A nanobody against a Streptomyces Lrp/AsnC family regulator

The surface covered by the nanobody consisted of a helical stretch, the loop that followed it and an adjoining strand, and it mixed hydrophobic side chains with polar and charged ones. It belonged to an Lrp/AsnC family transcriptional regulator from Streptomyces, possibly a single domain of that protein. All structures and effects on binding described here were computed, and none was measured.

Target sequence: MTSVEPAQRVGLTTGPCLRRVQRLEADGVIRGYRAVVDPTAVGRSFEVLIDLSLEAQDAETVERFEQILAQAGEVIELRRLFGSPDYFVRVAVTDLAAYETFLSRHVMTIPRIKNVTSHFTMKTVKPA

Starting nanobody: QVQLQESGGGSVQAGGSLKLSCAASGRSIRTMTIGWFRQAPGQDREFVATISWGGGTDYADSVKGRFTISRDNAKNTGYLQMNSLKPEDTAVYYCAAYAFDRDNPLILYAYWGQGTQVTVSS

The predicted pose of the binder on its target:
Amino acid sequence: MTSVEPAQRVGLTTGPCLRRVQRLEADGVIRGYRAVVDPTAVGRSFEVLIDLSLEAQDAETVERFEQILAQAGEVIELRRLFGSPDYFVRVAVTDLAAYETFLSRHVMTIPRIKNVTSHFTMKTVKPA
Amino acid sequence: QVQLQESGGGSVQAGGSLKLSCAASGRSIRTMTIGWFRQAPGQDREFVATISWGGGTDYADSVKGRFTISRDNAKNTGYLQMNSLKPEDTAVYYCAAYAFDRDNPLILYAYWGQGTQVTVSS
Repeated sequence: MTSVEPAQRVGLTTGPCLRRVQRLEADGVIRGYRAVVDPTAVGRSFEVLIDLSLEAQDAETVERFEQILAQAGEVIELRRLFGSPDYFVRVAVTDLAAYETFLSRHVMTIPRIKNVTSHFTMKTVKPA
Repeated sequence: QVQLQESGGGSVQAGGSLKLSCAASGRSIRTMTIGWFRQAPGQDREFVATISWGGGTDYADSVKGRFTISRDNAKNTGYLQMNSLKPEDTAVYYCAAYAFDRDNPLILYAYWGQGTQVTVSS
């Protein structure tokens, strides 16, 4: 296999290193890449972790509510859980007033909410 | 601990006005957000408007400029003035009062009224 001079990038090796990364991607070990940005620079300095519990719901209502939350720009992580709570939601907004607006617009519309518990991040000790 | 009773619903012609009231009893709602929500048959509950305990307001785009939320803490009552009503405003309107507990983690406590029917004829 011949080397390709224009493929040299940013001090990384060509060929062997790139092929290892591509193999991990093809095998599904590497599932993607994402940028890590300063939350303050994008108006996302206020993070809330939400435990959401619902009374029993039909499957159609659950699917609609999950889609609404998943598409909300403030929601950066949404998980349906076994046990309690039913959902974990990570929200990033500018301040507490913006969080209250998010709750009113997207969460209070969910039928038969049992409990909403908010956890405000004091310090991120280890980022995701 | 807080009981909410809506009133002021009814039937009106398109272009008409109604004023909904949400009277609270049991405890003062002065430190709570008051919200109005609506649900038409076969649809999900929809956000309409909120007024925070400090007086800040928020409105759904579909009602902005036509509806005005207010509160009278001395009467322990919230209001929704609805002007220029349209047939698509037809729904059961629910009042809610909610606030965060002081405990850690913070728990959202919410109280709901029974709803009042608003019907707008074309």

Nanobody residues are numbered sequentially along the chain. At the start, the binder's CDR3 formed backbone hydrogen bonds with Val116 and Ser118 of the target strand and reached across to the helix. Its framework covered the target's Met108 and Thr109, while CDR2 met the target's Arg105. Each trial made one substitution in the working design, the best sequence up to that point.

In the first trial, Y98E in CDR3 was predicted to be severely damaging. The binder's Tyr98 had donated or accepted a hydrogen bond at the target's Ser104 and rested against Met108. With glutamate, no reliable complex could be modelled. A short, charged side chain was probably a poor replacement for a ring lying against methionine, and tyrosine stayed.

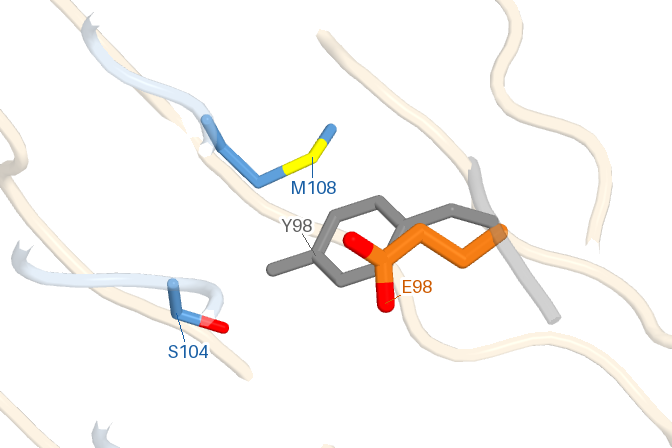
Y98E laid onto the earlier pose, with the old side chain in gray, the new one in orange and the target's Ser104 and Met108 in blue. The close-ups each come from a single predicted structure, whose polar contacts are dashed; only those that persist from model to model count as bonds in the text.

L108I, also in CDR3, ranked far worse and was discarded. The binder's Leu108 had lain against the target's Val116 and shared a backbone hydrogen bond with it. Isoleucine touched both Val116 and Leu103, but the hydrogen bond was absent from this model. Isoleucine branches closer to the backbone than leucine, and that shape may have fitted poorly beside the strand.

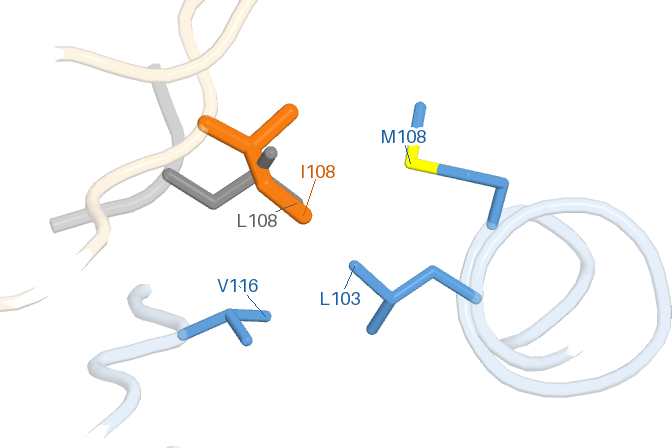
L108I beside the target's Leu103, Met108 and Val116.

The F100L variant was expected to be a stronger binder and became the working design. Leucine at this CDR3 position kept the contacts that phenylalanine had made with the target's Tyr99 and Leu103, and the binder's Tyr98 now also packed against Ser104. The smaller, more flexible hydrophobic side chain perhaps let the loop settle more comfortably on the helix.

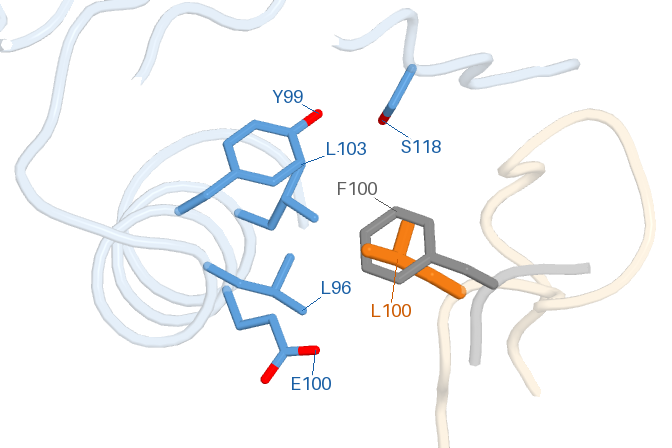
F100L among the target's Leu96, Tyr99, Glu100, Leu103 and Ser118.

In CDR2, D58E was predicted to be tolerated, with no clear gain. The binder's Asp58 had formed a salt bridge with the target's Arg105. Glutamate preserved it and, being one carbon longer, also reached Thr101. The extra contact apparently added little, so aspartate was retained.

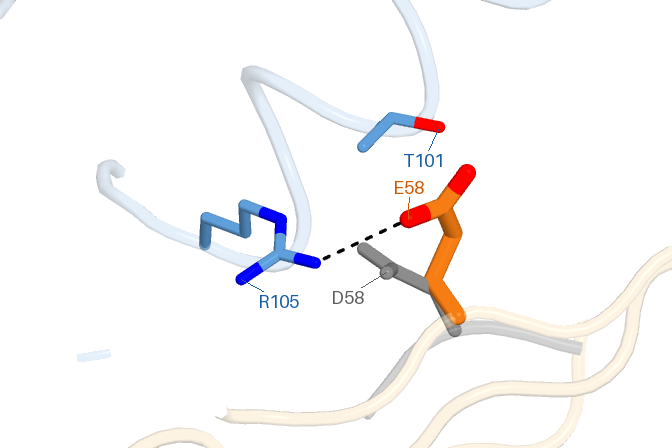
D58E with the target's Thr101 and Arg105.

D58Y ranked about level with the working design and was not adopted. Tyrosine gave up the salt bridge and lay against the target's Arg105 and Thr109, and the nanobody shifted. The binder's Phe37 moved from Met108 to Pro111, its Thr33 picked up Met108, and its Arg45 left Thr109. Its Asp44 lost a salt bridge to Arg64 and came near the like charge of the target's own Asp58. Gains and losses seemed to balance.

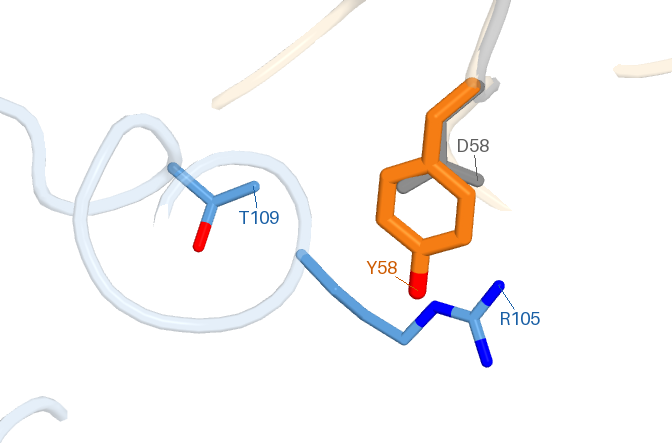
D58Y with the target's Arg105 and Thr109, the old binder laid onto the new pose.

The CDR1 substitution T33H left the ranking essentially unchanged. The binder's Thr33 had no persistent target contact in the working design, whereas histidine leaned on the target's Glu100 and hydrogen-bonded to it. The binder's Thr50 and Ala110 gained contacts with Ser104 and Met108 respectively, while its Arg45 lost Thr109. The new hydrogen bond may only have replaced one to water, and threonine was kept.

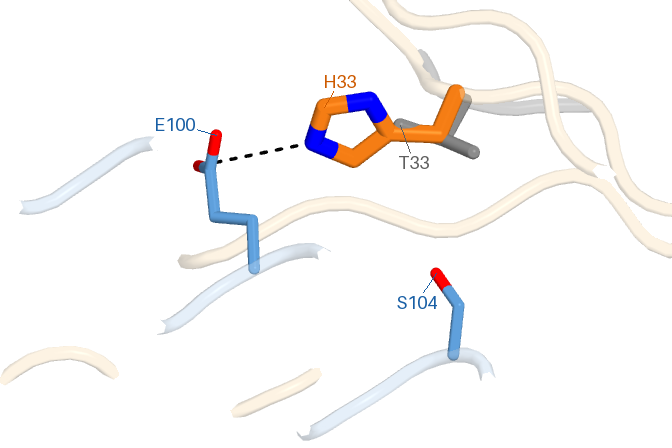
T33H near the target's Glu100 and Ser104.

Y59E in CDR2 was predicted to be neutral and was not carried forward. The binder's Tyr59 had bonded to the target's Arg105 through its backbone, and glutamate did the same. A main-chain hydrogen bond can survive a very different side chain, which probably explained the indifference.

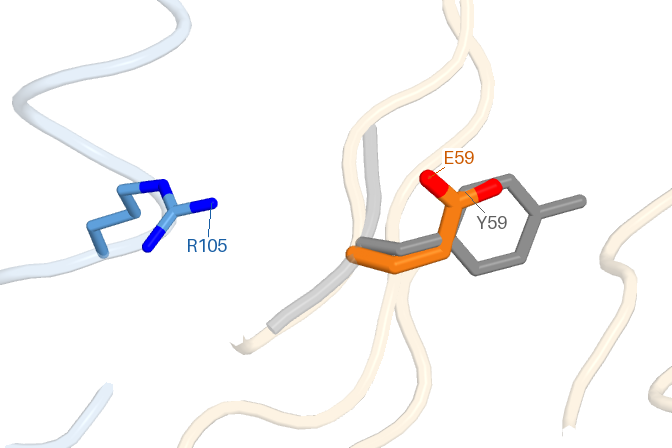
Y59E next to the target's Arg105.

With D58N, the nanobody was expected to bind about as well as before. Asparagine exchanged the salt bridge for hydrogen bonds to the target's Thr101 and Arg105, while the binder's Tyr98 lost its packing against Ser104. A neutral polar partner thus seemed sufficient for the arginine, though it offered no reason to replace Asp58.

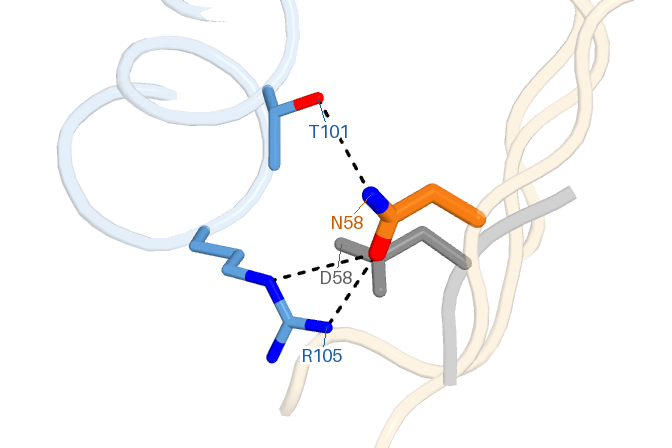
D58N with the target's Thr101 and Arg105.

L108I, now made in the design carrying Leu100, gave a variant expected to be a much weaker binder. Isoleucine again touched the target's Leu103 and Val116, and this time the backbone hydrogen bond survived, so its loss could not be the whole explanation. The binder's Leu100 traded Leu103 for Leu96 and Phe120, its Tyr98 no longer packed against Ser104, and its Pro105 left Thr117. The altered shape appeared to disturb the seating of CDR3, and leucine remained.

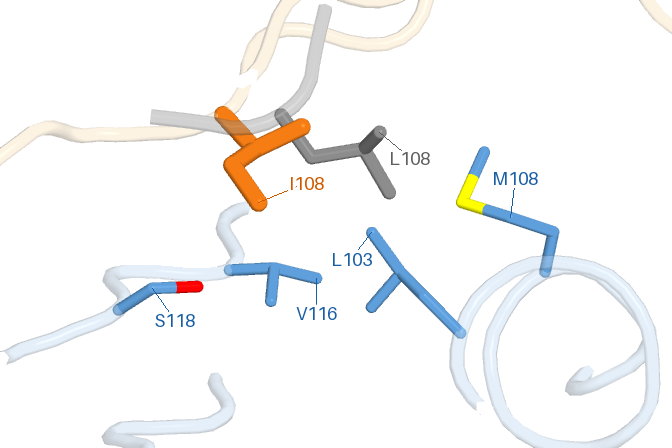
L108I among the target's Leu103, Met108, Val116 and Ser118.

Y98F ranked worse and was set aside. Phenylalanine still rested on the target's Met108 but lost both the hydrogen bond and the packing at Ser104. Because the two side chains differ only by a hydroxyl, the comparison suggested that this group contributed to the interface, while the ring alone was enough to preserve a modelled complex.

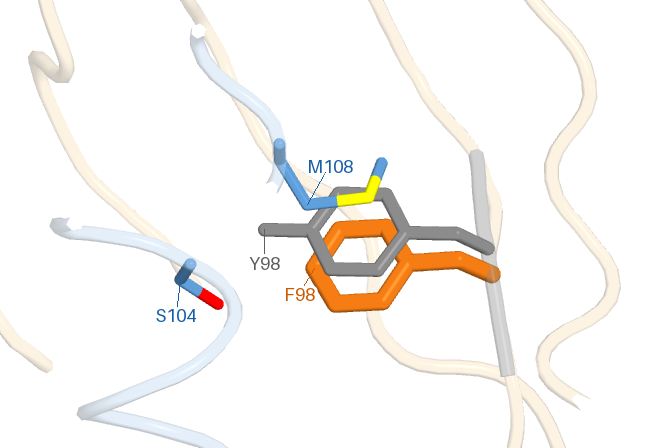
Y98F beside the target's Ser104 and Met108.

For Y98R, the predicted effect was severely damaging. No dependable pose emerged to replace the one in which tyrosine met the target's Ser104 and Met108. Arginine is long and can donate hydrogen bonds, but it evidently could not stand in for the ring. Charge of either sign now looked unsuitable here, and Tyr98 was kept.

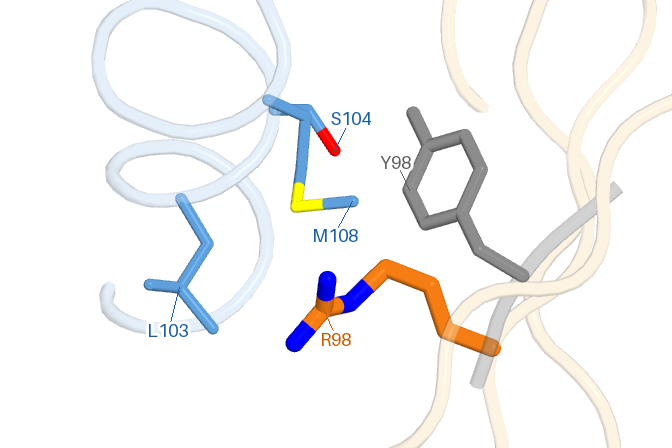
Y98R near the target's Leu103, Ser104 and Met108.

The CDR2 substitution T50R ranked neither better nor worse. The binder's Thr50 had only grazed the target's Ser104. Arginine packed against Ser104 and Glu100, formed a salt bridge with Glu100 and hydrogen-bonded to Thr101. Meanwhile the binder's Arg45 lost Thr109 and its Pro105 lost Thr117. Those losses, with the cost of immobilizing a long side chain, may have cancelled the gains, and the working design stood.

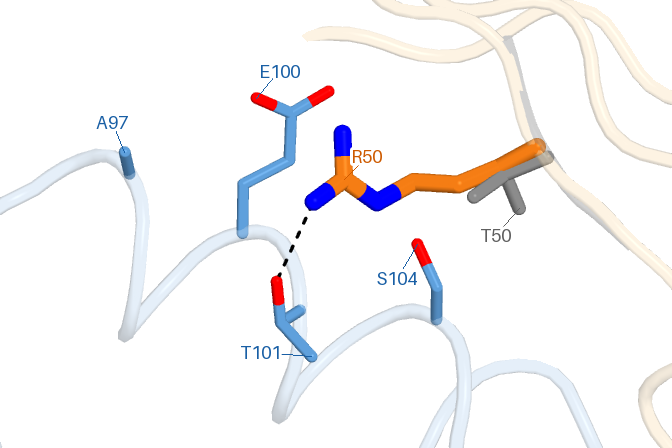
T50R among the target's Ala97, Glu100, Thr101 and Ser104.

P105G in CDR3 was predicted to be advantageous and joined F100L in the working design. The binder's Pro105 had packed against the target's Thr117, whereas glycine only brushed Thr117 and Ser118. Elsewhere, the binder's Leu100 gained a contact with Phe120. Proline restricts the backbone and glycine frees it, so the benefit plausibly came from letting the loop adjust along the strand.

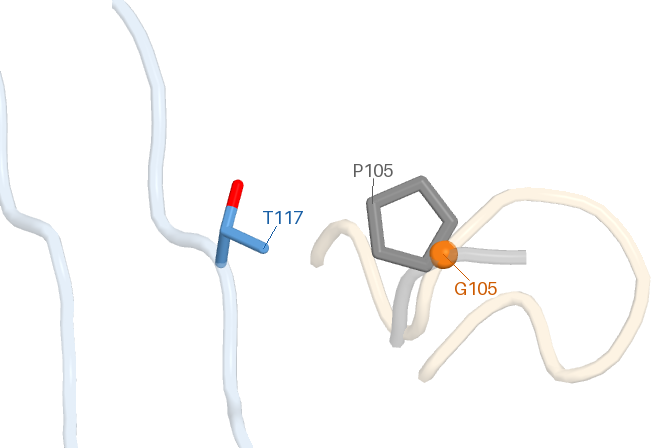
P105G beside the target's Thr117.

L108F ranked far worse and was dropped. Phenylalanine kept the backbone hydrogen bond to the target's Val116 and touched Leu103 and Met108 as well as Val116. The binder's Ala110 also reached Met108, but its Leu100 lost Phe120. As with isoleucine, a wider set of contacts accompanied a poorer prediction, which suggested a site particular about side-chain shape.

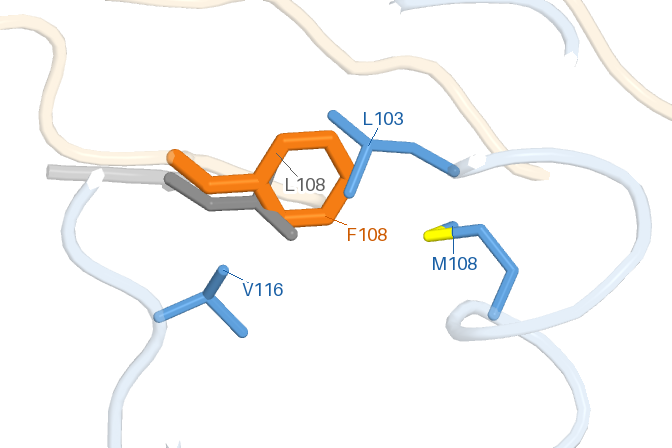
L108F with the target's Leu103, Met108 and Val116.

The D58M variant was expected to be a much weaker binder, so aspartate stayed. Methionine lay against the target's Arg105 without a salt bridge, and the nanobody shifted. The binder's Phe47 lost Ser104 and Arg105, its Phe37 moved from Met108 to Ile110 and Pro111, and its Thr33 met Met108. Since tyrosine had given up the salt bridge without penalty, that loss alone did not explain the result. The displacement of Phe47, not seen with tyrosine, may have mattered more.

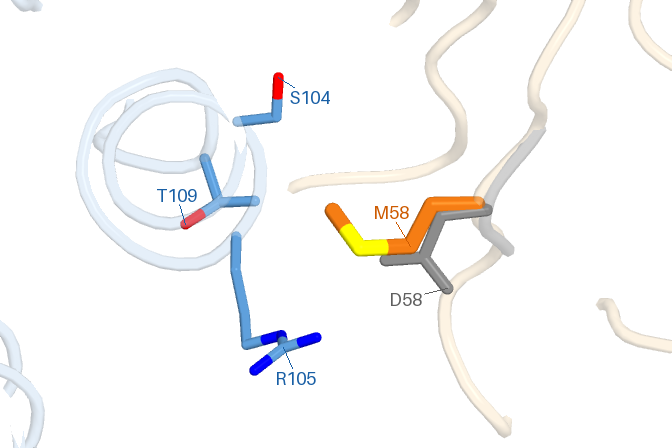
D58M with the target's Ser104, Arg105 and Thr109, the old binder laid onto the new pose.

Y98P was predicted to be highly damaging and was not kept. The complex could no longer be placed with confidence. Proline offered neither an aromatic face for the target's Met108 nor a hydroxyl for Ser104, and it may also have distorted the backbone at the base of CDR3.

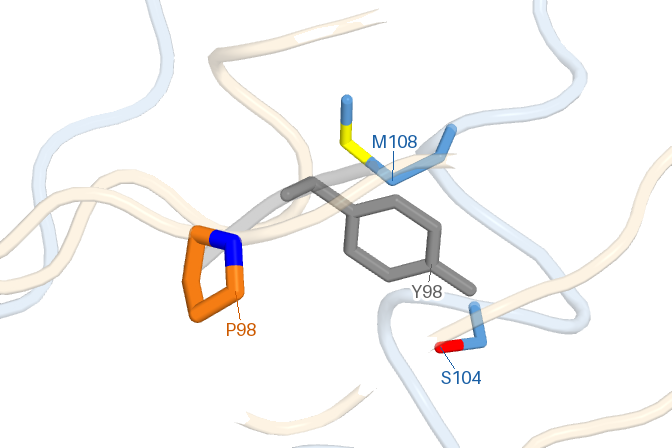
Y98P beside the target's Ser104 and Met108.

The best design overall carried F100L and P105G. It ranked far better than the starting nanobody, and its interface was modelled with confidence.

Final nanobody: QVQLQESGGGSVQAGGSLKLSCAASGRSIRTMTIGWFRQAPGQDREFVATISWGGGTDYADSVKGRFTISRDNAKNTGYLQMNSLKPEDTAVYYCAAYALDRDNGLILYAYWGQGTQVTVSS

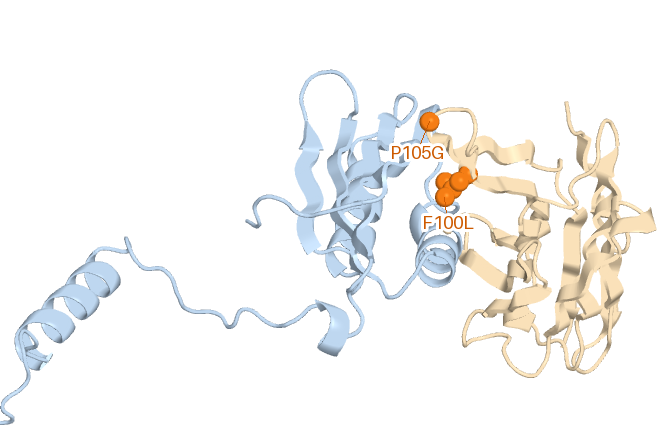
The whole final complex, with the target in pale blue, the binder in pale orange and the positions changed from the start as orange spheres.

On this target, the predictions favored an interface carried largely by CDR3. Binder position 98 needed tyrosine, with its ring on the target's Met108 and its hydroxyl at Ser104. Position 108 preferred leucine against Val116, and together with the binder's Leu106 it held the backbone pairing to the target strand. Position 100 did better with leucine than phenylalanine against the target's Tyr99, Leu103 and Phe120, and position 105 did better with glycine than proline. In the framework, the binder's Phe37 and Trp112 covered Met108, Phe47 lay on Ser104 and Arg105, and Asp44 paired with Arg64, although none of these four was varied.

Facing the target's Arg105, binder position 58 accepted aspartate, glutamate, asparagine or, with a shifted pose, tyrosine, and position 59 contributed through its backbone. Added polar contacts to the target's Glu100 from positions 33 or 50 brought no predicted gain. The predictions argued against charge, proline or loss of the hydroxyl at position 98, isoleucine or phenylalanine at position 108, and methionine at position 58.